Researcher: The surface this nanobody covers is a mostly helical patch, with adjoining loops, on a DUF2853 domain-containing protein from a Verrucomicrobiales bacterium.

The target is: MSRLDDLMEQYISDLTEMGEPVDKKFLFAVVKACGPAIYRKDSSLVASSDPEELGRVKNNFLIGKLGLKDTEKVDAGLAEVAQKYSKPNKHRVVFYYLLARKFKKRAALMR

The starting binder is: DVQLVESGGGLVQPGGSLRLSCAASESTLSKLIMAWYRQGPGEQRELVAVILPDGVTNYADSVKGRFTISRDNAKNMVYLLMSNLRPEDTAVYYCNRLGGDPWGQGTQVTVSS

Computed backbone of the complex, before any changes:
Amino acid sequence: MSRLDDLMEQYISDLTEMGEPVDKKFLFAVVKACGPAIYRKDSSLVASSDPEELGRVKNNFLIGKLGLKDTEKVDAGLAEVAQKYSKPNKHRVVFYYLLARKFKKRAALMR
Amino acid sequence: DVQLVESGGGLVQPGGSLRLSCAASESTLSKLIMAWYRQGPGEQRELVAVILPDGVTNYADSVKGRFTISRDNAKNMVYLLMSNLRPEDTAVYYCNRLGGDPWGQGTQVTVSS
Repeated sequence: MSRLDDLMEQYISDLTEMGEPVDKKFLFAVVKACGPAIYRKDSSLVASSDPEELGRVKNNFLIGKLGLKDTEKVDAGLAEVAQKYSKPNKHRVVFYYLLARKFKKRAALMR
Repeated sequence: DVQLVESGGGLVQPGGSLRLSCAASESTLSKLIMAWYRQGPGEQRELVAVILPDGVTNYADSVKGRFTISRDNAKNMVYLLMSNLRPEDTAVYYCNRLGGDPWGQGTQVTVSS
């Protein structure tokens, strides 16, 4: 079993625990978008207590990658997903998956 | 869009306290992720605290336990309460939306004996 297979099981477990749909094709697309960062301790998780991390998610992922406009809706959605995925060790892949679904940007990552 | 004015800075002794204020002239801050940043002499601007719309707060390690960010939605204000101040906290402090642009003039905090 590969390291990726182990991570995928953890991602699916978190999504299932939250009662979220598991769209494996899209989950793989998010894995590709995160790249090798998913294997590093300092970059594979989203630290909920690190304000710099929230800034990077907003600016680099939501605005930059997903092409969202910087409006109050982005701030509200980021806060809602952060509240919903309340585990201290938030997988970046799961966090991004939930955000992209929240903002209906699945297609932006499937290319 | 939203114009933000910082105030409350000043000269304070080590161990002292200050409360910074951030006022918006127009739109409601309650739905925004608001943040305090600081920029010391010759340094890059760094993020020190955030407050999310639901009231959740996060802090840089350098200020945890000493700084408290808060929001008063009725007054459309954001605050930074700074306690147990140290010389290394000397900086111009700015408030903004998380990742926002442009920047106000900021408010100077100087911690010196």

Modeller: Numbering runs sequentially along each chain, not by an antibody scheme. Every structure and binding outcome here is a computer prediction, not a measurement.

Researcher: Is I33P/L52F bad news for the binder?

Modeller: Yes, predicted binding is far worse. In CDR1, I33 rests against the target's D75 and L78 and makes a backbone hydrogen bond to D75, while L52 in CDR2 covers target A79. The mutant has no reliable placement. Proline lacks a backbone NH and may disrupt that bond, but either substitution could be responsible.

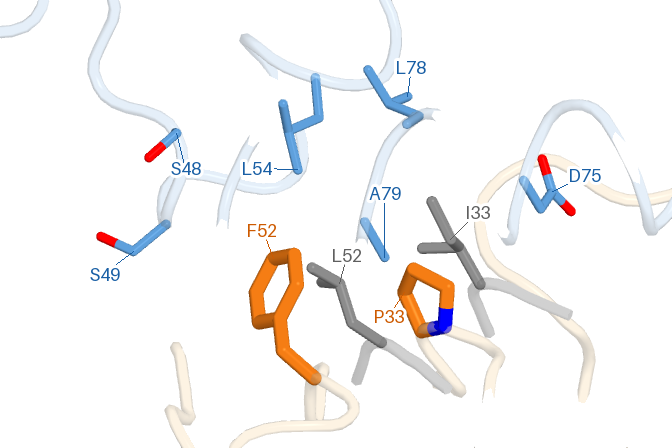
I33P/L52F near target D75, L78 and A79, with old side chains gray, new ones orange and target residues blue. In every panel, a dashed line is a polar contact in that particular model; some don't hold up in repeat predictions, and the text doesn't count them.

Researcher: Does R97D undermine what the starting design does well?

Modeller: Yes, severely, in the prediction. R97 in CDR3 forms a salt bridge with target D70 and hydrogen-bonds to its backbone. With aspartate, no convincing complex emerges, probably because one negative charge now faces another.

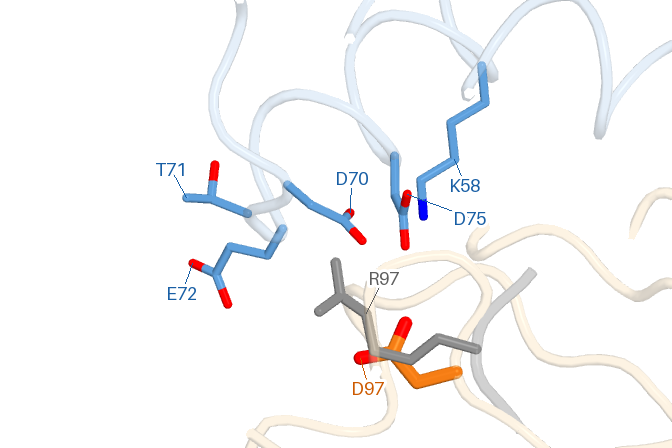
R97D laid onto the earlier pose, near target D70 and D75.

Researcher: Does I33K improve or worsen binding?

Modeller: It greatly worsens predicted binding, and the binder's position becomes uncertain. Although target D75 offers an opposite charge, a flexible, charged lysine seems a poor replacement for isoleucine against the target's nonpolar L78.

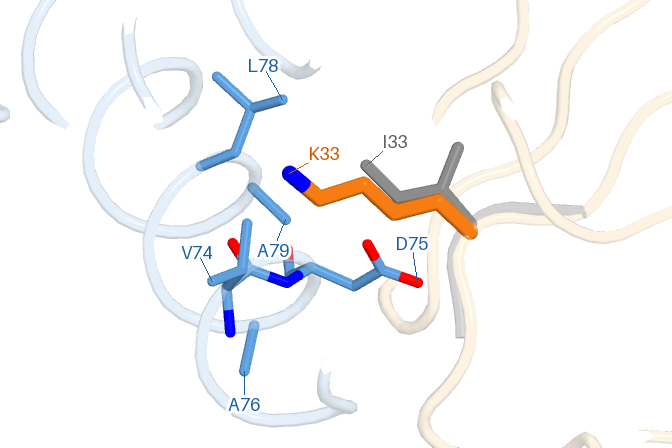
I33K laid onto the earlier pose, near target D75, L78 and A79.

Researcher: With I33T/Y59E, would the binder hold on more firmly?

Modeller: No, it is expected to hold far less firmly, with no dependable pose. Threonine puts a smaller, polar group where I33 meets target L78. Glutamate adds charge where the binder's Y59 grazes target S49 and P51. Their effects cannot be separated.

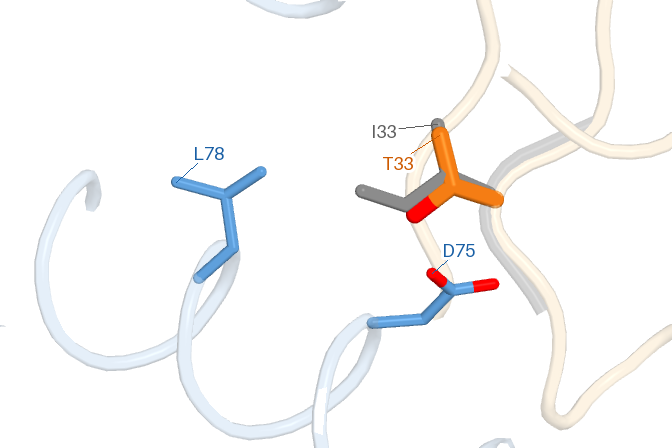
I33T laid onto the earlier pose, beside target D75 and L78.

Researcher: Quick check on N58R/G100S: gain, loss or wash?

Modeller: A predicted gain. In CDR2, R58 keeps asparagine's packing against target S49 and P51 and adds a hydrogen bond to the backbone of target S48. In CDR3, S100 hydrogen-bonds to target D70, where glycine has no lasting contact. The binder's R97 also gains a bond to the target's T71 backbone and a salt bridge with its D75. The credit belongs to the pair, and both carry forward.

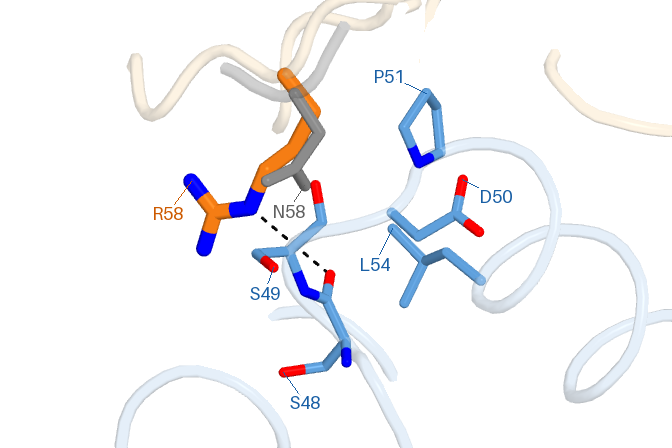
N58R beside target S48, S49 and P51.

Researcher: Is L52I bad news for that new design?

Modeller: Yes, computed binding is worse. Both side chains lie against target A79, so the contacts do not explain it. Branching closer to the backbone may fit less comfortably.

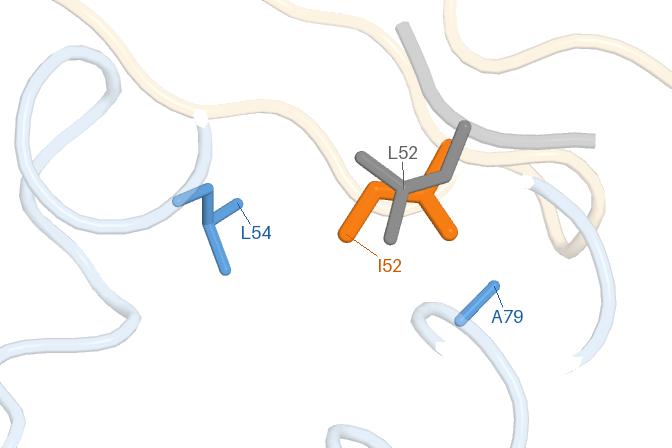
L52I near target L54 and A79.

Researcher: Does L29I/L32S undermine the best design so far?

Modeller: No, it is predicted to build on it. In CDR1, I29 brushes target E72, where leucine has no steady contact, while S32 trades leucine's packing on E72 for light contact with target E72 and D75. The binder gains a backbone hydrogen bond from K31 to target E72, plus packing of I33 on target A79 and L52 on target Q83, though R97 loses its bond to the target's D70 backbone. Perhaps the pair lets CDR1 settle better against the helix. Both are kept.

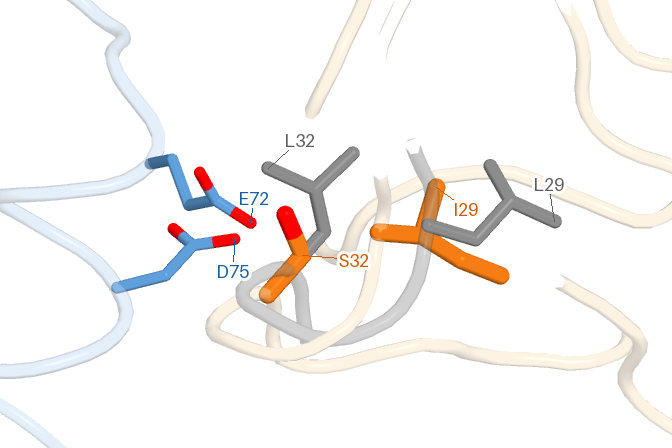
L29I/L32S near target E72 and D75.

Researcher: Can you tell me whether V56S/G99D improves or worsens binding?

Modeller: It worsens modelled binding by a wide margin. The binder's V56 packs against target Q83, a contact serine gives up. G99 makes a backbone hydrogen bond to target N59, whereas aspartate only skims the target's G55, R56, N59 and D70. Binder S100 gains a bond to target K58, but the recently gained K31 and L52 contacts disappear. Neither substitution can be blamed alone.

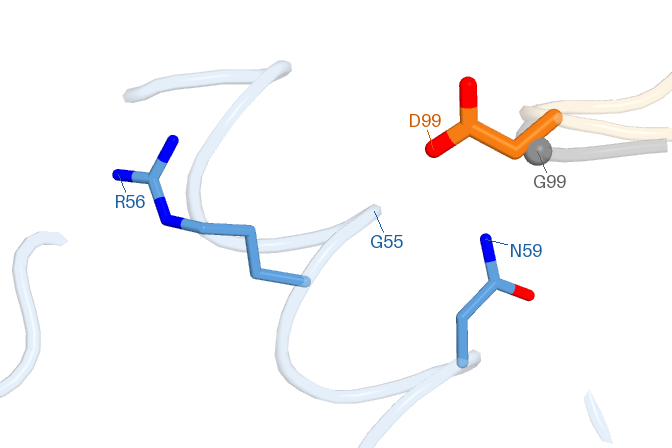
G99D beside target G55, R56 and N59.

Researcher: Would R58T give a firmer hold?

Modeller: Yes, a firmer one is predicted. Threonine keeps the packing on target P51 but gives up arginine's packing on target S49 and its bonds to the S48 and S49 backbone. Binder D54 replaces L52 and V56 against target Q83, and S100 gains a hydrogen bond to target K58. A compact side chain may let the whole binder seat better, outweighing the lost bonds. T58 carries forward.

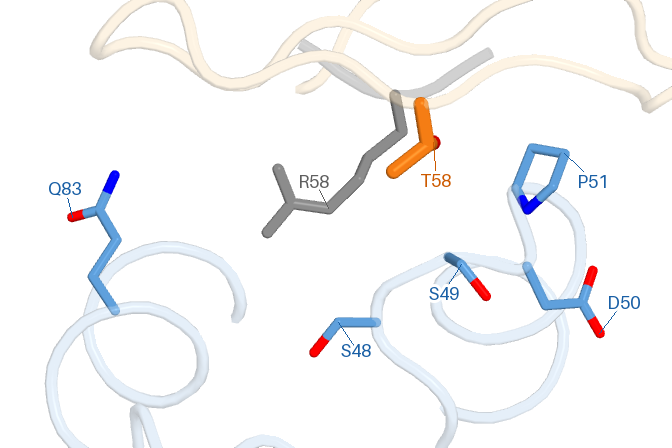
R58T near target S48, S49 and P51.

Researcher: And S32T: gain, loss or wash?

Modeller: A computed wash. Threonine, with its extra methyl, packs against target E72, which serine only brushes. However, the binder's K31 loses its contacts with E72 and its backbone bond with target A76. These changes may cancel, and S32 stays.

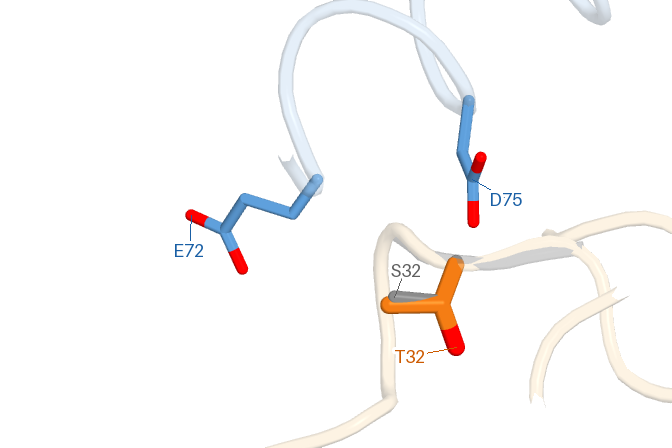
S32T beside target E72 and D75.

Researcher: Is I33F/L52Q bad news?

Modeller: Yes, very bad for predicted binding. F33 reaches target L54 and still meets L78 and A79, but loses isoleucine's packing and backbone bond at target D75. Polar Q52 lets go of A79. New hydrogen bonds from binder T28 to target E72 and binder S32 to D75 apparently cannot compensate for the combined losses.

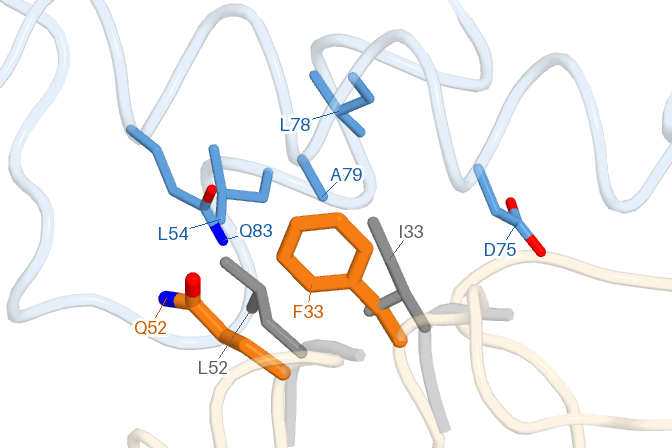
I33F/L52Q near target L54, D75, L78 and A79.

Researcher: Does I33V/L98F undermine the best design so far?

Modeller: Yes, the predicted loss is large, and no trustworthy pose remains. L98 in CDR3 lies against target L54 and G55 and makes a backbone hydrogen bond to target K58. Phenylalanine could crowd that spot, or valine could underfill the space I33 occupies.

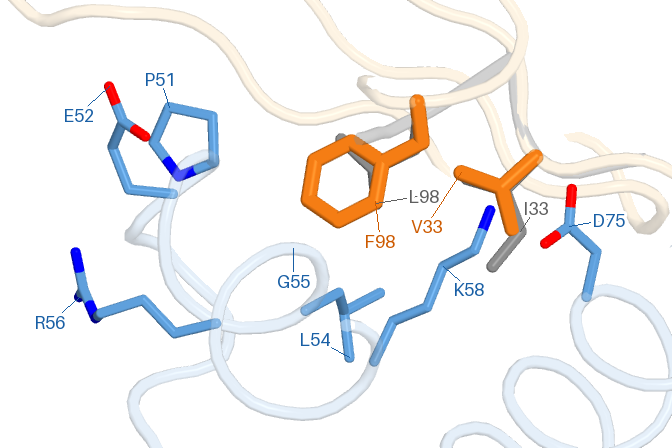
I33V/L98F laid onto the earlier pose, near target L54, G55, K58 and D75.

Researcher: Does L98R alone improve or worsen things?

Modeller: It sharply worsens modelled binding and leaves the binder's placement unresolved. Leucine's close fit against target L54 and G55 probably cannot accommodate a longer, charged side chain, especially near the target's positive K58.

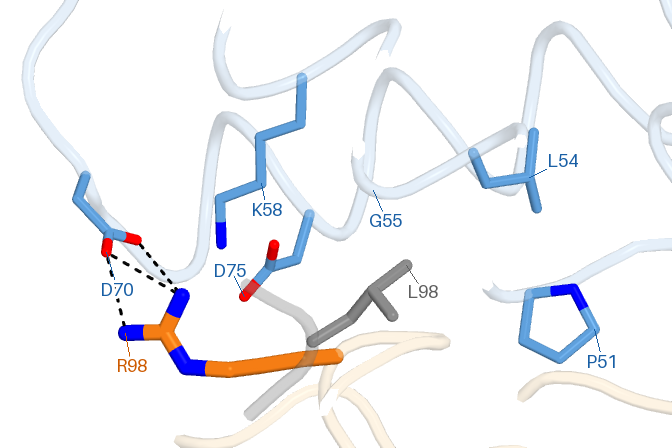
L98R near target L54, G55 and K58.

Researcher: Would the binder grip more firmly with Y59N?

Modeller: No, far less firmly, by prediction. Tyrosine and asparagine both only graze target S49 and P51, so direct contacts do not explain the drop. The binder's K31 loses its backbone bond with target A76, and the tyrosine may help by supporting the binder's own shape.

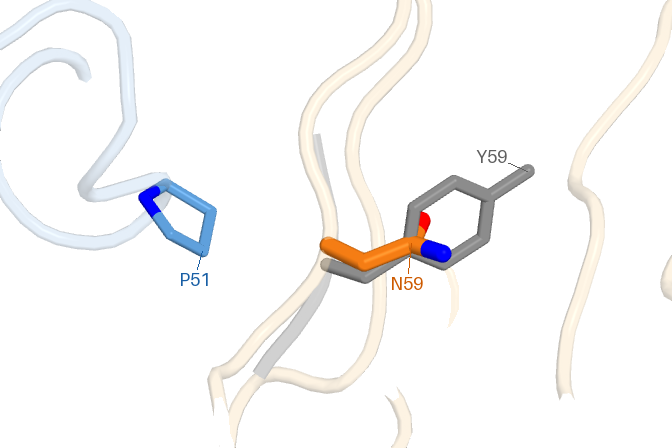
Y59N near target P51.

Researcher: Is I33Y a gain, a loss or a wash?

Modeller: A large predicted loss. Like phenylalanine, tyrosine meets target L54, L78 and A79 but forfeits the backbone bond to D75. Binder K31 and S32 gain contacts with target A76 and D75 respectively, while binder L47 loses packing on target E52, and binder L52 on A79. The ring seems too bulky to preserve the surrounding fit.

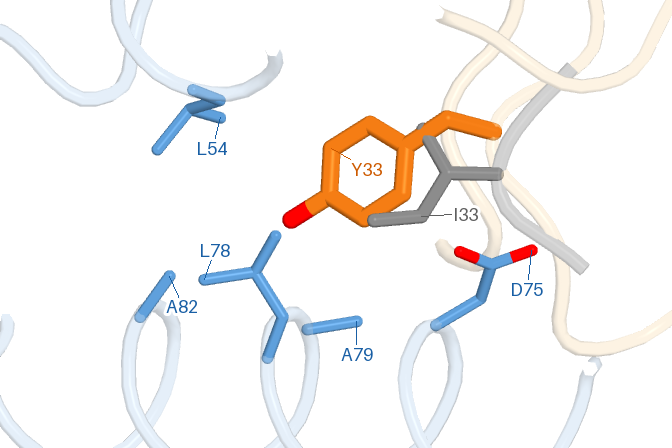
I33Y among target L54, D75, L78 and A79.

Researcher: Is G99A bad news for binding?

Modeller: Yes, predicted binding falls steeply. Glycine makes the backbone bond to target N59, and with alanine there is no credible bound arrangement. The loop may need glycine's unusual backbone freedom, or simply lack room for a methyl group.

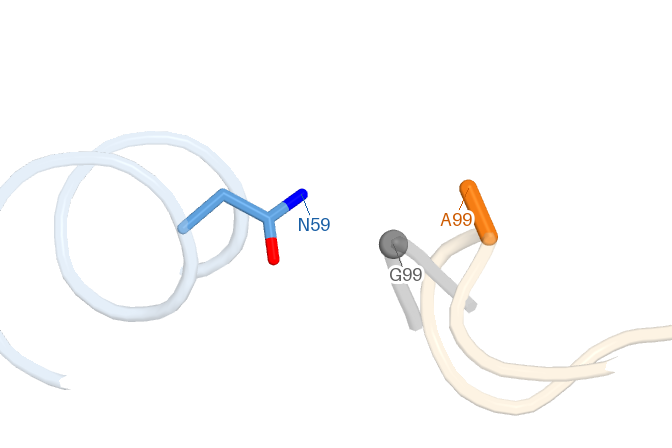
G99A laid onto the earlier pose, beside target N59.

Researcher: Does I29S undermine the best design so far?

Modeller: Yes, it is expected to bind less well. Isoleucine only brushes target E72, whereas S29 makes a backbone hydrogen bond to it, but the binder's K31 loses its own bond there. A hydrophobic side chain at 29 may help hold CDR1 in shape.

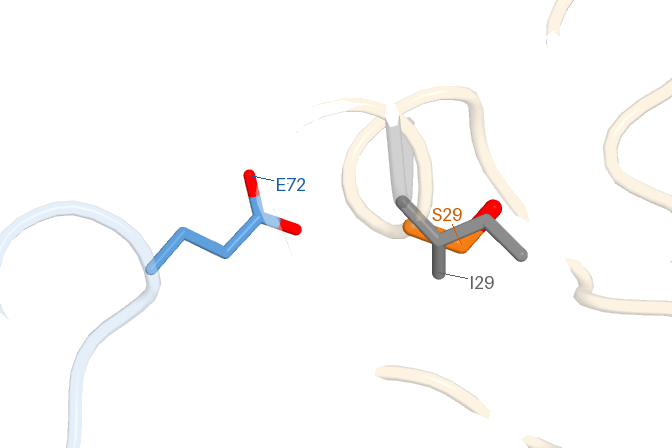
I29S beside target E72.

Researcher: Does I33F/Y59K improve or worsen binding?

Modeller: It worsens computed binding greatly. F33 again reaches target L54 and loses its hold on D75, while K59 gives up tyrosine's light contact with target S49 and P51. Binder S32 and R97 gain hydrogen bonds, but K31, L52 and D54 lose contacts with target A76, A79 and Q83 respectively. Both substitutions may contribute.

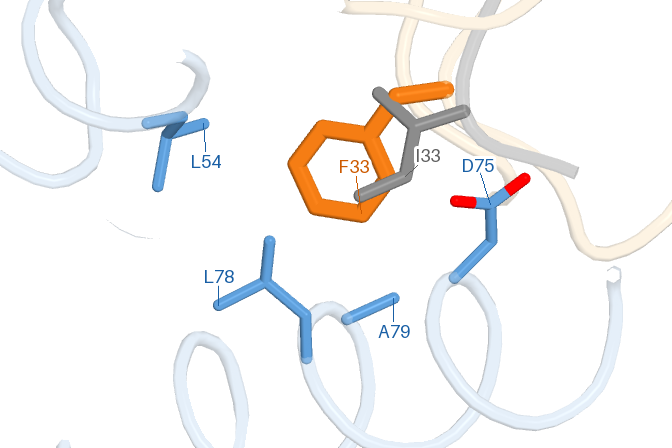
I33F among target L54, D75, L78 and A79.

Researcher: Which design comes out best overall?

Modeller: The one carrying L29I/L32S/N58T/G100S. It is predicted to bind far better than the start, with a confidently modelled interface.

Its sequence is: DVQLVESGGGLVQPGGSLRLSCAASESTISKSIMAWYRQGPGEQRELVAVILPDGVTTYADSVKGRFTISRDNAKNMVYLLMSNLRPEDTAVYYCNRLGSDPWGQGTQVTVSS

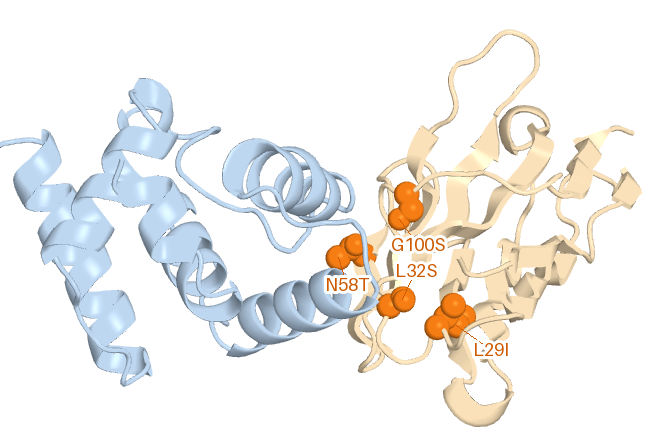
The final complex, with the target pale blue, the binder pale orange and side chains that differ from the start as orange spheres.

Researcher: What does this target want from a binder?

Modeller: The predictions favor a closely fitted aliphatic centre: I33 against target L78 and A79 with its backbone bonded to D75, L52 on target A79, and L98 on target L54 and G55. Beside it, binder L47, V50 and a compact T58 cover target P51.

They also favor polar partners around that centre. Positive R97 pairs with target D70 and D75, the small hydroxyl residue S100 bonds to target K58 and D70, and D54 bonds to target Q83. Backbone bonds tie binder K31 to target E72 and A76, and binder G99 to target N59. Serine and threonine do about equally well at binder position 32, while I29 and Y59 are worth keeping despite their faint contacts.

In the binder, the predictions argue against a ring or lysine at 33, isoleucine at 52, charge reversal at 97, arginine at 98, and even a small side chain at 99. An added hydrogen bond is no guarantee of better predicted binding if the surrounding fit suffers.